Changing an antibody Fv against a DUF1508 domain-containing protein

The surface that this binder covers is a set of β-strands and adjoining loops on a DUF1508 domain-containing protein from Fodinibius. It mixes aromatic and aliphatic side chains with charges of both signs. The target sequence may represent just one domain of the protein.

Target sequence: MSKANKSLEEYYKIGNYRGFYKIREHTYKLSAKTHLTFSNGEKELFASGQFKEEALQKMFVKIDSYLSEQESSKSDSKSIQNSK

Starting Fv, heavy and light variable domains: VH: QVQLQQSDAELVKPGASVKISCKASGYTSNNDVFHWVKQKPEQGLEWIGYIFERVGYRKYNEKFKGKATLTADKSSSTAYMQLNSLTSEDSAVYFCKMEGTNYWGQGTTLTVSS VL: DIVMTQSQKFMSTSLGNRVSVTCKASQNVDELLAWFQQKPGQSPKTLIYSASNRASGVPDRFTGSGSGTDFTLTINNVQSEDLAEYFCQQVYKVPDTFGGGTKLEIK

Nothing here has been measured: every structure and every effect on binding is a computed prediction. Binder residues carry H: or L: for the heavy or light chain, and target residues have no prefix. Numbering runs sequentially along each chain and follows no antibody scheme.

In the starting model, the heavy chain's CDR-H2 loop lies over Tyr21, Ile23 and Glu44, while the light chain covers His26, Tyr28, Lys29, His35 and Phe46. Both chains reach Arg24. Each mutant is made from, and compared with, the best design so far, called the template.

1. When H:Glu99Tyr/L:Ser52Thr is introduced into the template, predicted binding is greatly weakened. H:Glu99, in CDR-H3, normally forms a salt bridge with Arg24, and L:Ser52, in CDR-L2, hydrogen-bonds to Lys29. The mutant cannot be placed reliably on the target, so its contacts are unknown. Replacing an arginine's charge partner with a bulky neutral ring is a plausible cause, although the threonine may contribute. The template stays.

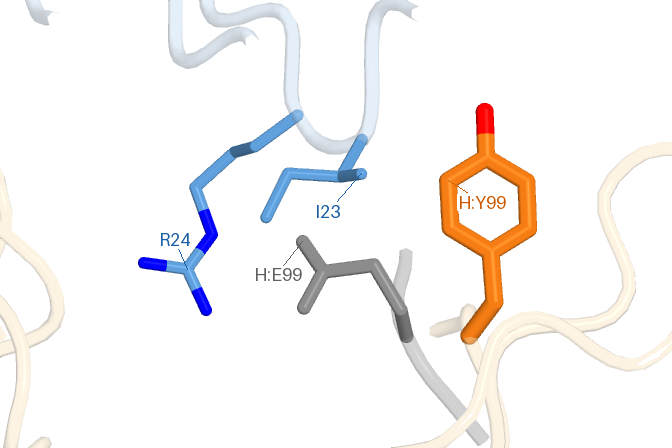
H:Glu99Tyr, with the mutant laid onto the earlier design's pose near Ile23 and Arg24, showing the old side chain in gray, the new one in orange and target residues in blue. The close-ups each come from a single predicted structure, whose polar contacts are dashed; the discussion ignores those that don't recur across predictions.

2. If the binder undergoes H:Asn31Tyr, its complex with the target is expected to form about as readily. This CDR-H1 asparagine has no stable contact, and the longer tyrosine only grazes Lys22. An aromatic ring needs a surface to lie against, and it seems to find little here. The change is not kept.

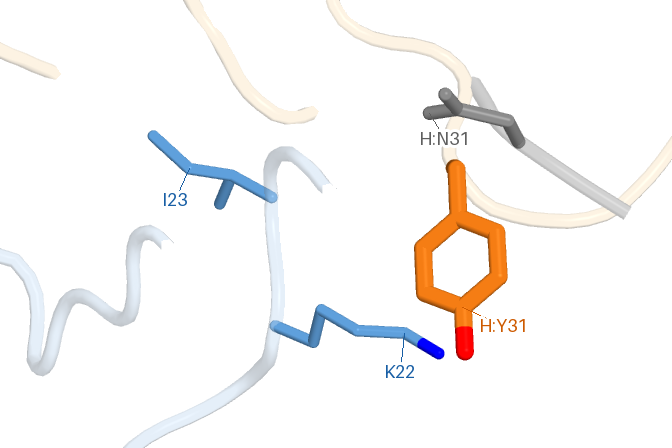
H:Asn31Tyr beside target Lys22 and Ile23.

3. In predicted binding, the H:Tyr50Asp/L:Tyr92Leu mutant is impaired. H:Tyr50, in CDR-H2, rests against Ile23 and Glu44 and hydrogen-bonds to Ser39 and Glu44. Aspartate trades all this for a salt bridge with Arg24. In CDR-L3, leucine loses the packing and backbone hydrogen bond that L:Tyr92 makes with His35. The binder also shifts, drawing H:Tyr57 away from Tyr21. The new charge pair apparently cannot make up for the lost tyrosine contacts, and the mutant is dropped.

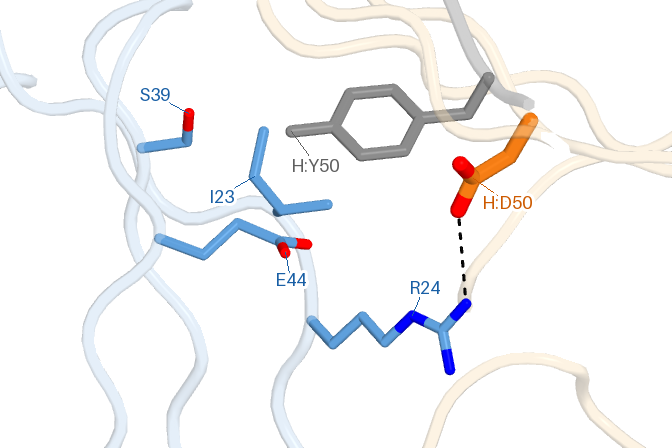
H:Tyr50Asp among target Ile23, Arg24, Ser39 and Glu44.

4. Introduced into this binder, H:Asn31Thr is predicted to be a neutral change. Threonine, like asparagine, makes no lasting contact from this CDR-H1 position. Across the interface, L:Glu31 loses its hydrogen bonds to His26 and the Lys29 backbone, and L:Ser52 loses its bond to Lys29. That the outcome holds suggests these bonds contribute little. The template is unchanged.

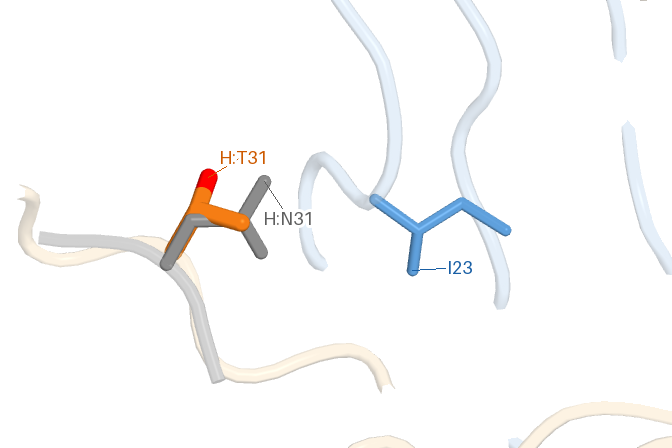
H:Asn31Thr with target Ile23 nearby.

5. Introduced into the binder, L:Glu31Arg gives a modelled affinity that is essentially conserved. The CDR-L1 glutamate lies against Tyr28 and hydrogen-bonds to His26 and the Lys29 backbone. Arginine keeps only the packing on Tyr28, while L:Asn53 settles against Lys29 and L:Ser52 lets go of it. Tolerance of a charge reversal suggests that covering the ring, which either side chain can do, matters more than charge. The glutamate stays.

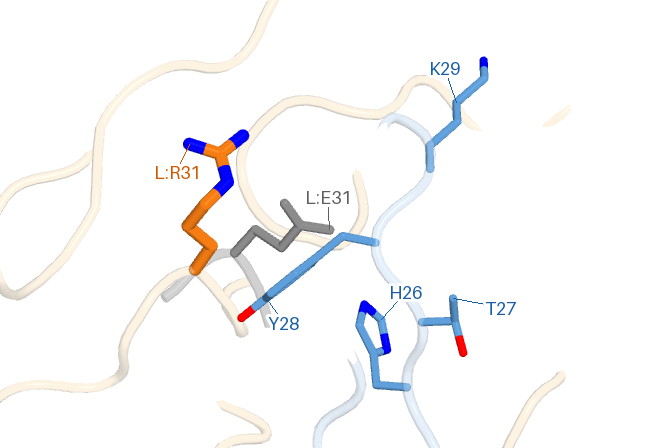
L:Glu31Arg alongside target His26, Thr27, Tyr28 and Lys29.

6. When H:Tyr57His/L:Ser50Thr enters the template, computed binding is left much as it was. H:Tyr57, in CDR-H2, touches Tyr21, Ser39, Asn40 and Gly41 and hydrogen-bonds to the Gly19 backbone. Histidine keeps most of that packing and bonds to the backbone of Asn40 and Gly41 instead, which may be a fair exchange. In CDR-L2, threonine merely brushes His26, to which L:Ser50 was hydrogen-bonded. Neither change is adopted.

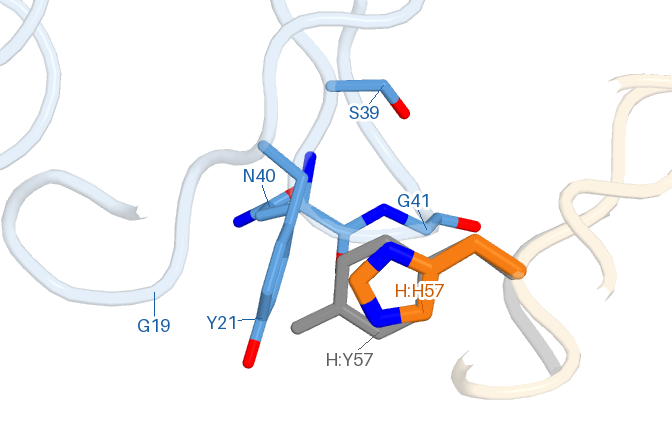
H:Tyr57His near target Gly19, Tyr21, Ser39, Asn40 and Gly41.

7. If the binder undergoes H:Tyr57Ile/L:Asn53Asp, the complex is predicted to form more readily. Isoleucine gives up the bond to Gly19 but still fits against Tyr21, Ser39, Asn40 and Gly41, so this site appears not to need a ring or a hydroxyl. In CDR-L2, L:Asn53 hardly reaches Lys29, whereas aspartate packs against it. Opposite charges may help, although no salt bridge is seen. Nearby, L:Glu31 gains a salt bridge with Lys33 and takes over hydrogen bonding to Tyr28 from L:Asp30. The changes cannot be credited separately, and both enter the template.

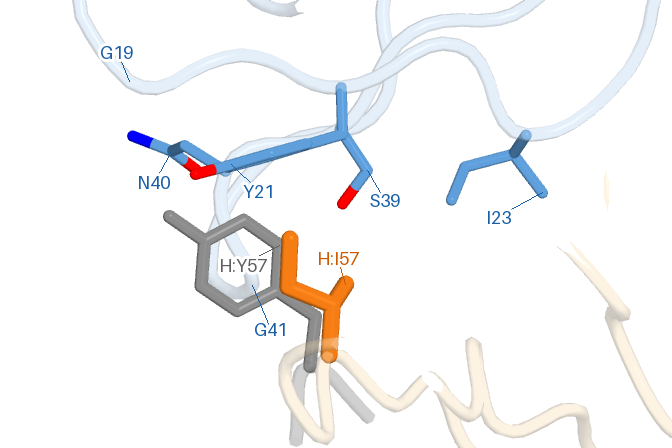
H:Tyr57Ile with target Tyr21, Ser39, Asn40 and Gly41 around it.

8. As modelled, binding by the H:Tyr50His/H:Lys59Asn mutant is severely impaired. In the template, H:Tyr50 packs on Ile23 and hydrogen-bonds to Ser39 and Glu44, while its CDR-H2 neighbour H:Lys59 forms a salt bridge with Glu44. No trustworthy binding position emerges for the mutant. Both replacements are shorter, and asparagine is uncharged, so together they may leave Glu44 without partners and Ile23 less well covered. The template is retained.

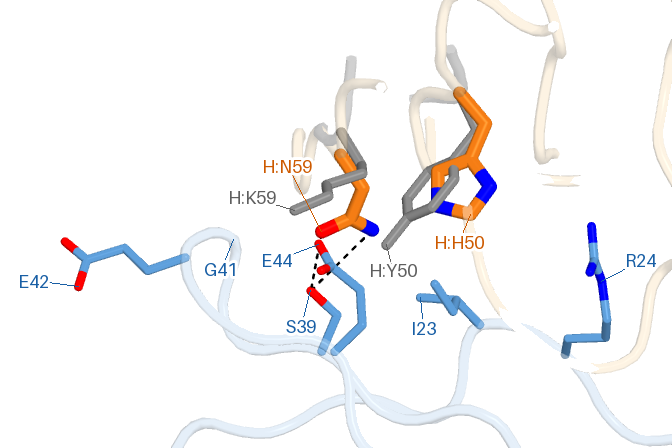
H:Tyr50His/H:Lys59Asn near target Ile23, Ser39 and Glu44.

9. Introduced into the current template, L:Glu31Arg is a neutral change for predicted binding. The glutamate now has a salt bridge with Lys33 as well as packing and a hydrogen bond with Tyr28. Arginine forfeits the salt bridge but stays against Tyr28, bonding to it through the binder's backbone. H:Arg54 also loses contact with Tyr21. As in mutant 5, position 31 of the light chain seems to accept either charge, and the change is not carried forward.

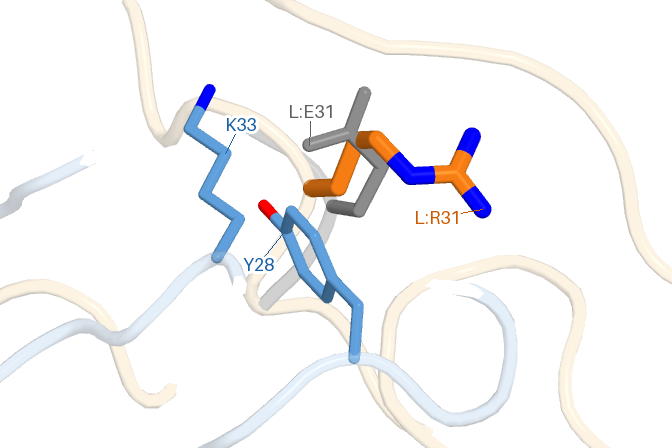
L:Glu31Arg beside target Tyr28 and Lys33.

10. Introduced into the binder, L:Lys93Arg gives an improved predicted affinity. Both the old and the new CDR-L3 side chain lie against Phe46. Arginine's flat guanidinium group can cover an aromatic face more broadly than lysine's amine, which may be the advantage. Elsewhere, H:Arg54 gains a hydrogen bond to the Ile14 backbone, while the H:Tyr50 bond to Ser39 and the H:Lys59 salt bridge with Glu44 disappear. The contacts alone do not explain the gain, but it belongs to this single change, which joins the template.

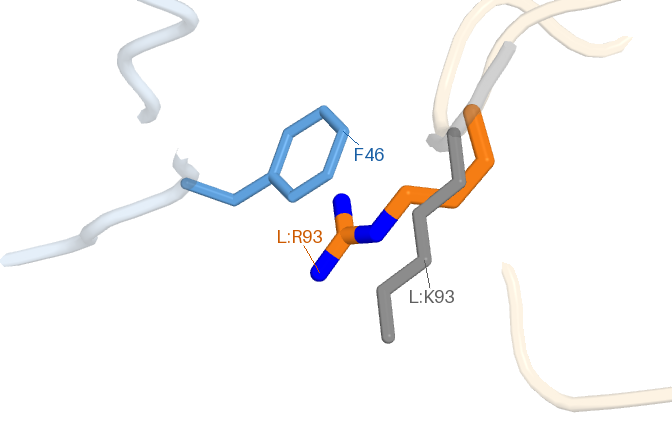
L:Lys93Arg against target Phe46.

11. When L:Ser50Lys/L:Asp96Ile is made in the template, binding is predicted to weaken sharply. The small L:Ser50 sits against His26 and Tyr28 and hydrogen-bonds to His26, whereas lysine reaches to the Thr27 backbone instead. In CDR-L3, isoleucine makes no persistent contact where L:Asp96 had a salt bridge with Arg24. Fresh contacts from L:Asp30 and L:Leu32 to Tyr28 do not compensate. As in mutant 1, Arg24 loses an acidic partner, though adding a lysine to an already basic patch could also hurt. Both changes are discarded.

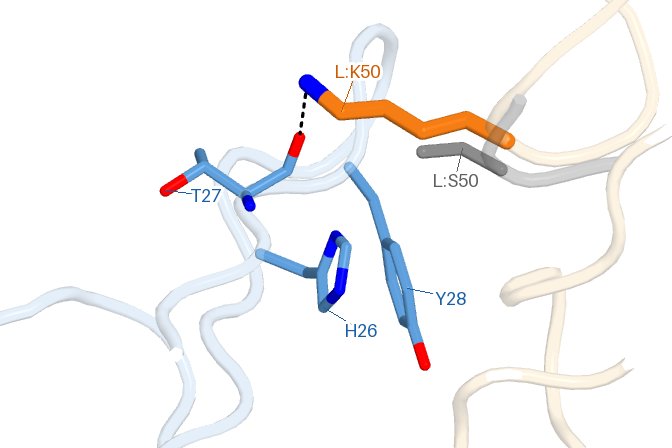
L:Ser50Lys near target His26, Thr27 and Tyr28.

12. If the binder undergoes H:Phe52Met, the modelled complex forms about as readily. In CDR-H2, methionine covers Tyr21 and Ile23 just as phenylalanine does. This patch seems to ask for a sizeable nonpolar side chain, aromatic or not. The template keeps phenylalanine.

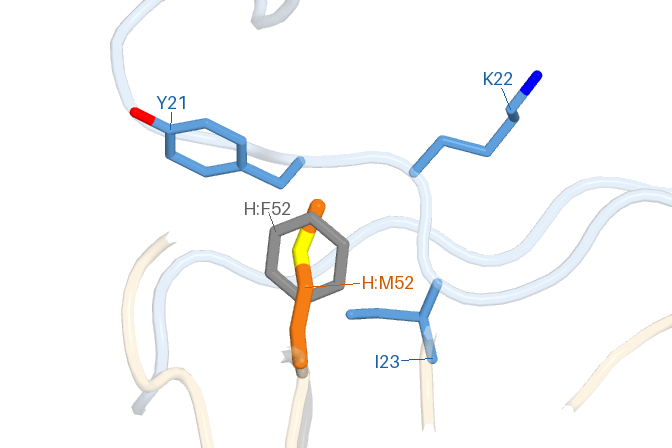
H:Phe52Met over target Tyr21, Lys22 and Ile23.

13. For predicted binding, the H:Tyr50Ile/L:Leu32Thr mutant is heavily impaired. H:Tyr50 spans Ile23 and Glu44 and hydrogen-bonds to the latter, but isoleucine scarcely touches even Ile23. In CDR-L1, L:Leu32 lies against His26 and His35, while threonine leaves both to pack on and hydrogen-bond to Tyr28. H:Phe52 and H:Arg54 also come away from Tyr21. Smaller side chains on both chains probably loosen the fit, though neither can be blamed alone. The mutant is set aside.

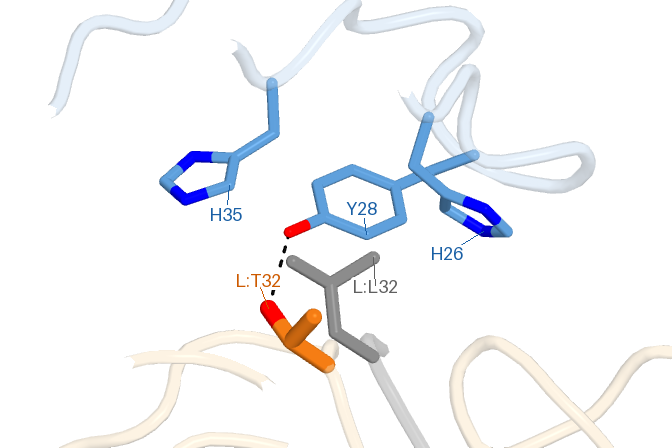
L:Leu32Thr among target His26, Tyr28 and His35.

14. Introduced into this binder, L:Glu31Arg/L:Val94Phe is a predicted improvement. L:Arg31 again gives up the Lys33 salt bridge and holds Tyr28 by packing and a backbone hydrogen bond. L:Asp30 now pairs with Lys33 and bonds to Tyr28. In CDR-L3, L:Val94 touches only Glu44, but phenylalanine extends across Ile23, Arg24 and Glu44, and the salt bridge from H:Lys59 to Glu44 returns. Since L:Glu31Arg was neutral in earlier templates, the larger ring is the likelier source of the gain, although it is never tried alone. Both changes are carried forward.

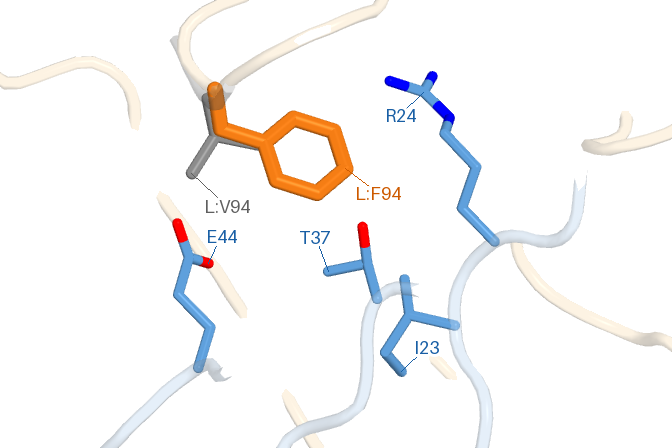
L:Val94Phe amid target Ile23, Arg24, Thr37 and Glu44.

15. Introduced into the binder, H:Asn31Tyr/L:Val91Glu gives a computed affinity that is roughly conserved. Neither residue at heavy position 31 holds on to the target. In CDR-L3, glutamate preserves valine's packing on Arg24 and His26 and its backbone hydrogen bond to Arg24, and adds a hydrogen bond to His26. The cost of taking a charged group out of water may cancel that addition. The template stands.

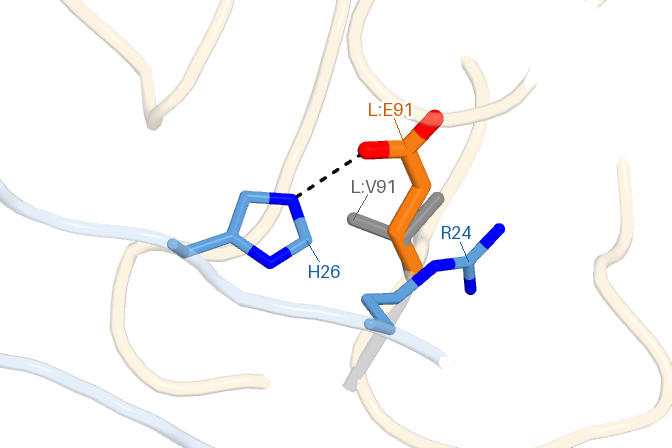
L:Val91Glu next to target Arg24 and His26.

The best design overall is mutant 14, which differs from the start by H:Tyr57Ile/L:Glu31Arg/L:Asn53Asp/L:Lys93Arg/L:Val94Phe. It is predicted to bind far better than the starting Fv, and its interface is modelled with confidence.

Final sequences: VH: QVQLQQSDAELVKPGASVKISCKASGYTSNNDVFHWVKQKPEQGLEWIGYIFERVGIRKYNEKFKGKATLTADKSSSTAYMQLNSLTSEDSAVYFCKMEGTNYWGQGTTLTVSS VL: DIVMTQSQKFMSTSLGNRVSVTCKASQNVDRLLAWFQQKPGQSPKTLIYSASDRASGVPDRFTGSGSGTDFTLTINNVQSEDLAEYFCQQVYRFPDTFGGGTKLEIK

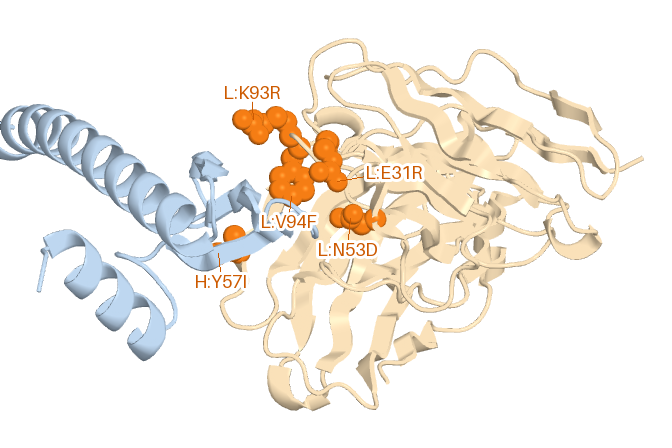
The whole final complex, with the target in pale blue, the binder in pale orange and the side chains that differ from the start as orange spheres.

The predictions favor a binder that supplies Arg24 with acidic partners, H:Glu99 and L:Asp96, and covers the neighbouring Tyr21 and Ile23 with nonpolar bulk. That cover comes from tyrosine at H:50, phenylalanine or methionine at H:52, isoleucine at H:57 and phenylalanine at L:94. Around this centre, they favor arginine at L:93 against Phe46, lysine at H:59 opposite Glu44, leucine at L:32 against His26 and His35, and aspartates at L:30 and L:53 near Lys33 and Lys29. L:31 accepts glutamate or arginine against Tyr28, and H:31 offers little to gain.

The changes to avoid are removing either acid from Arg24 and replacing H:Tyr50 with something smaller, with caution also about shortening L:Leu32 or H:Lys59, replacing L:Tyr92, or putting lysine at L:50. Each of these appears only alongside another change, so its individual cost is an inference. Peripheral hydrogen bonds come and go with little predicted effect, and the models give no reason to sacrifice central packing or charge pairing for them.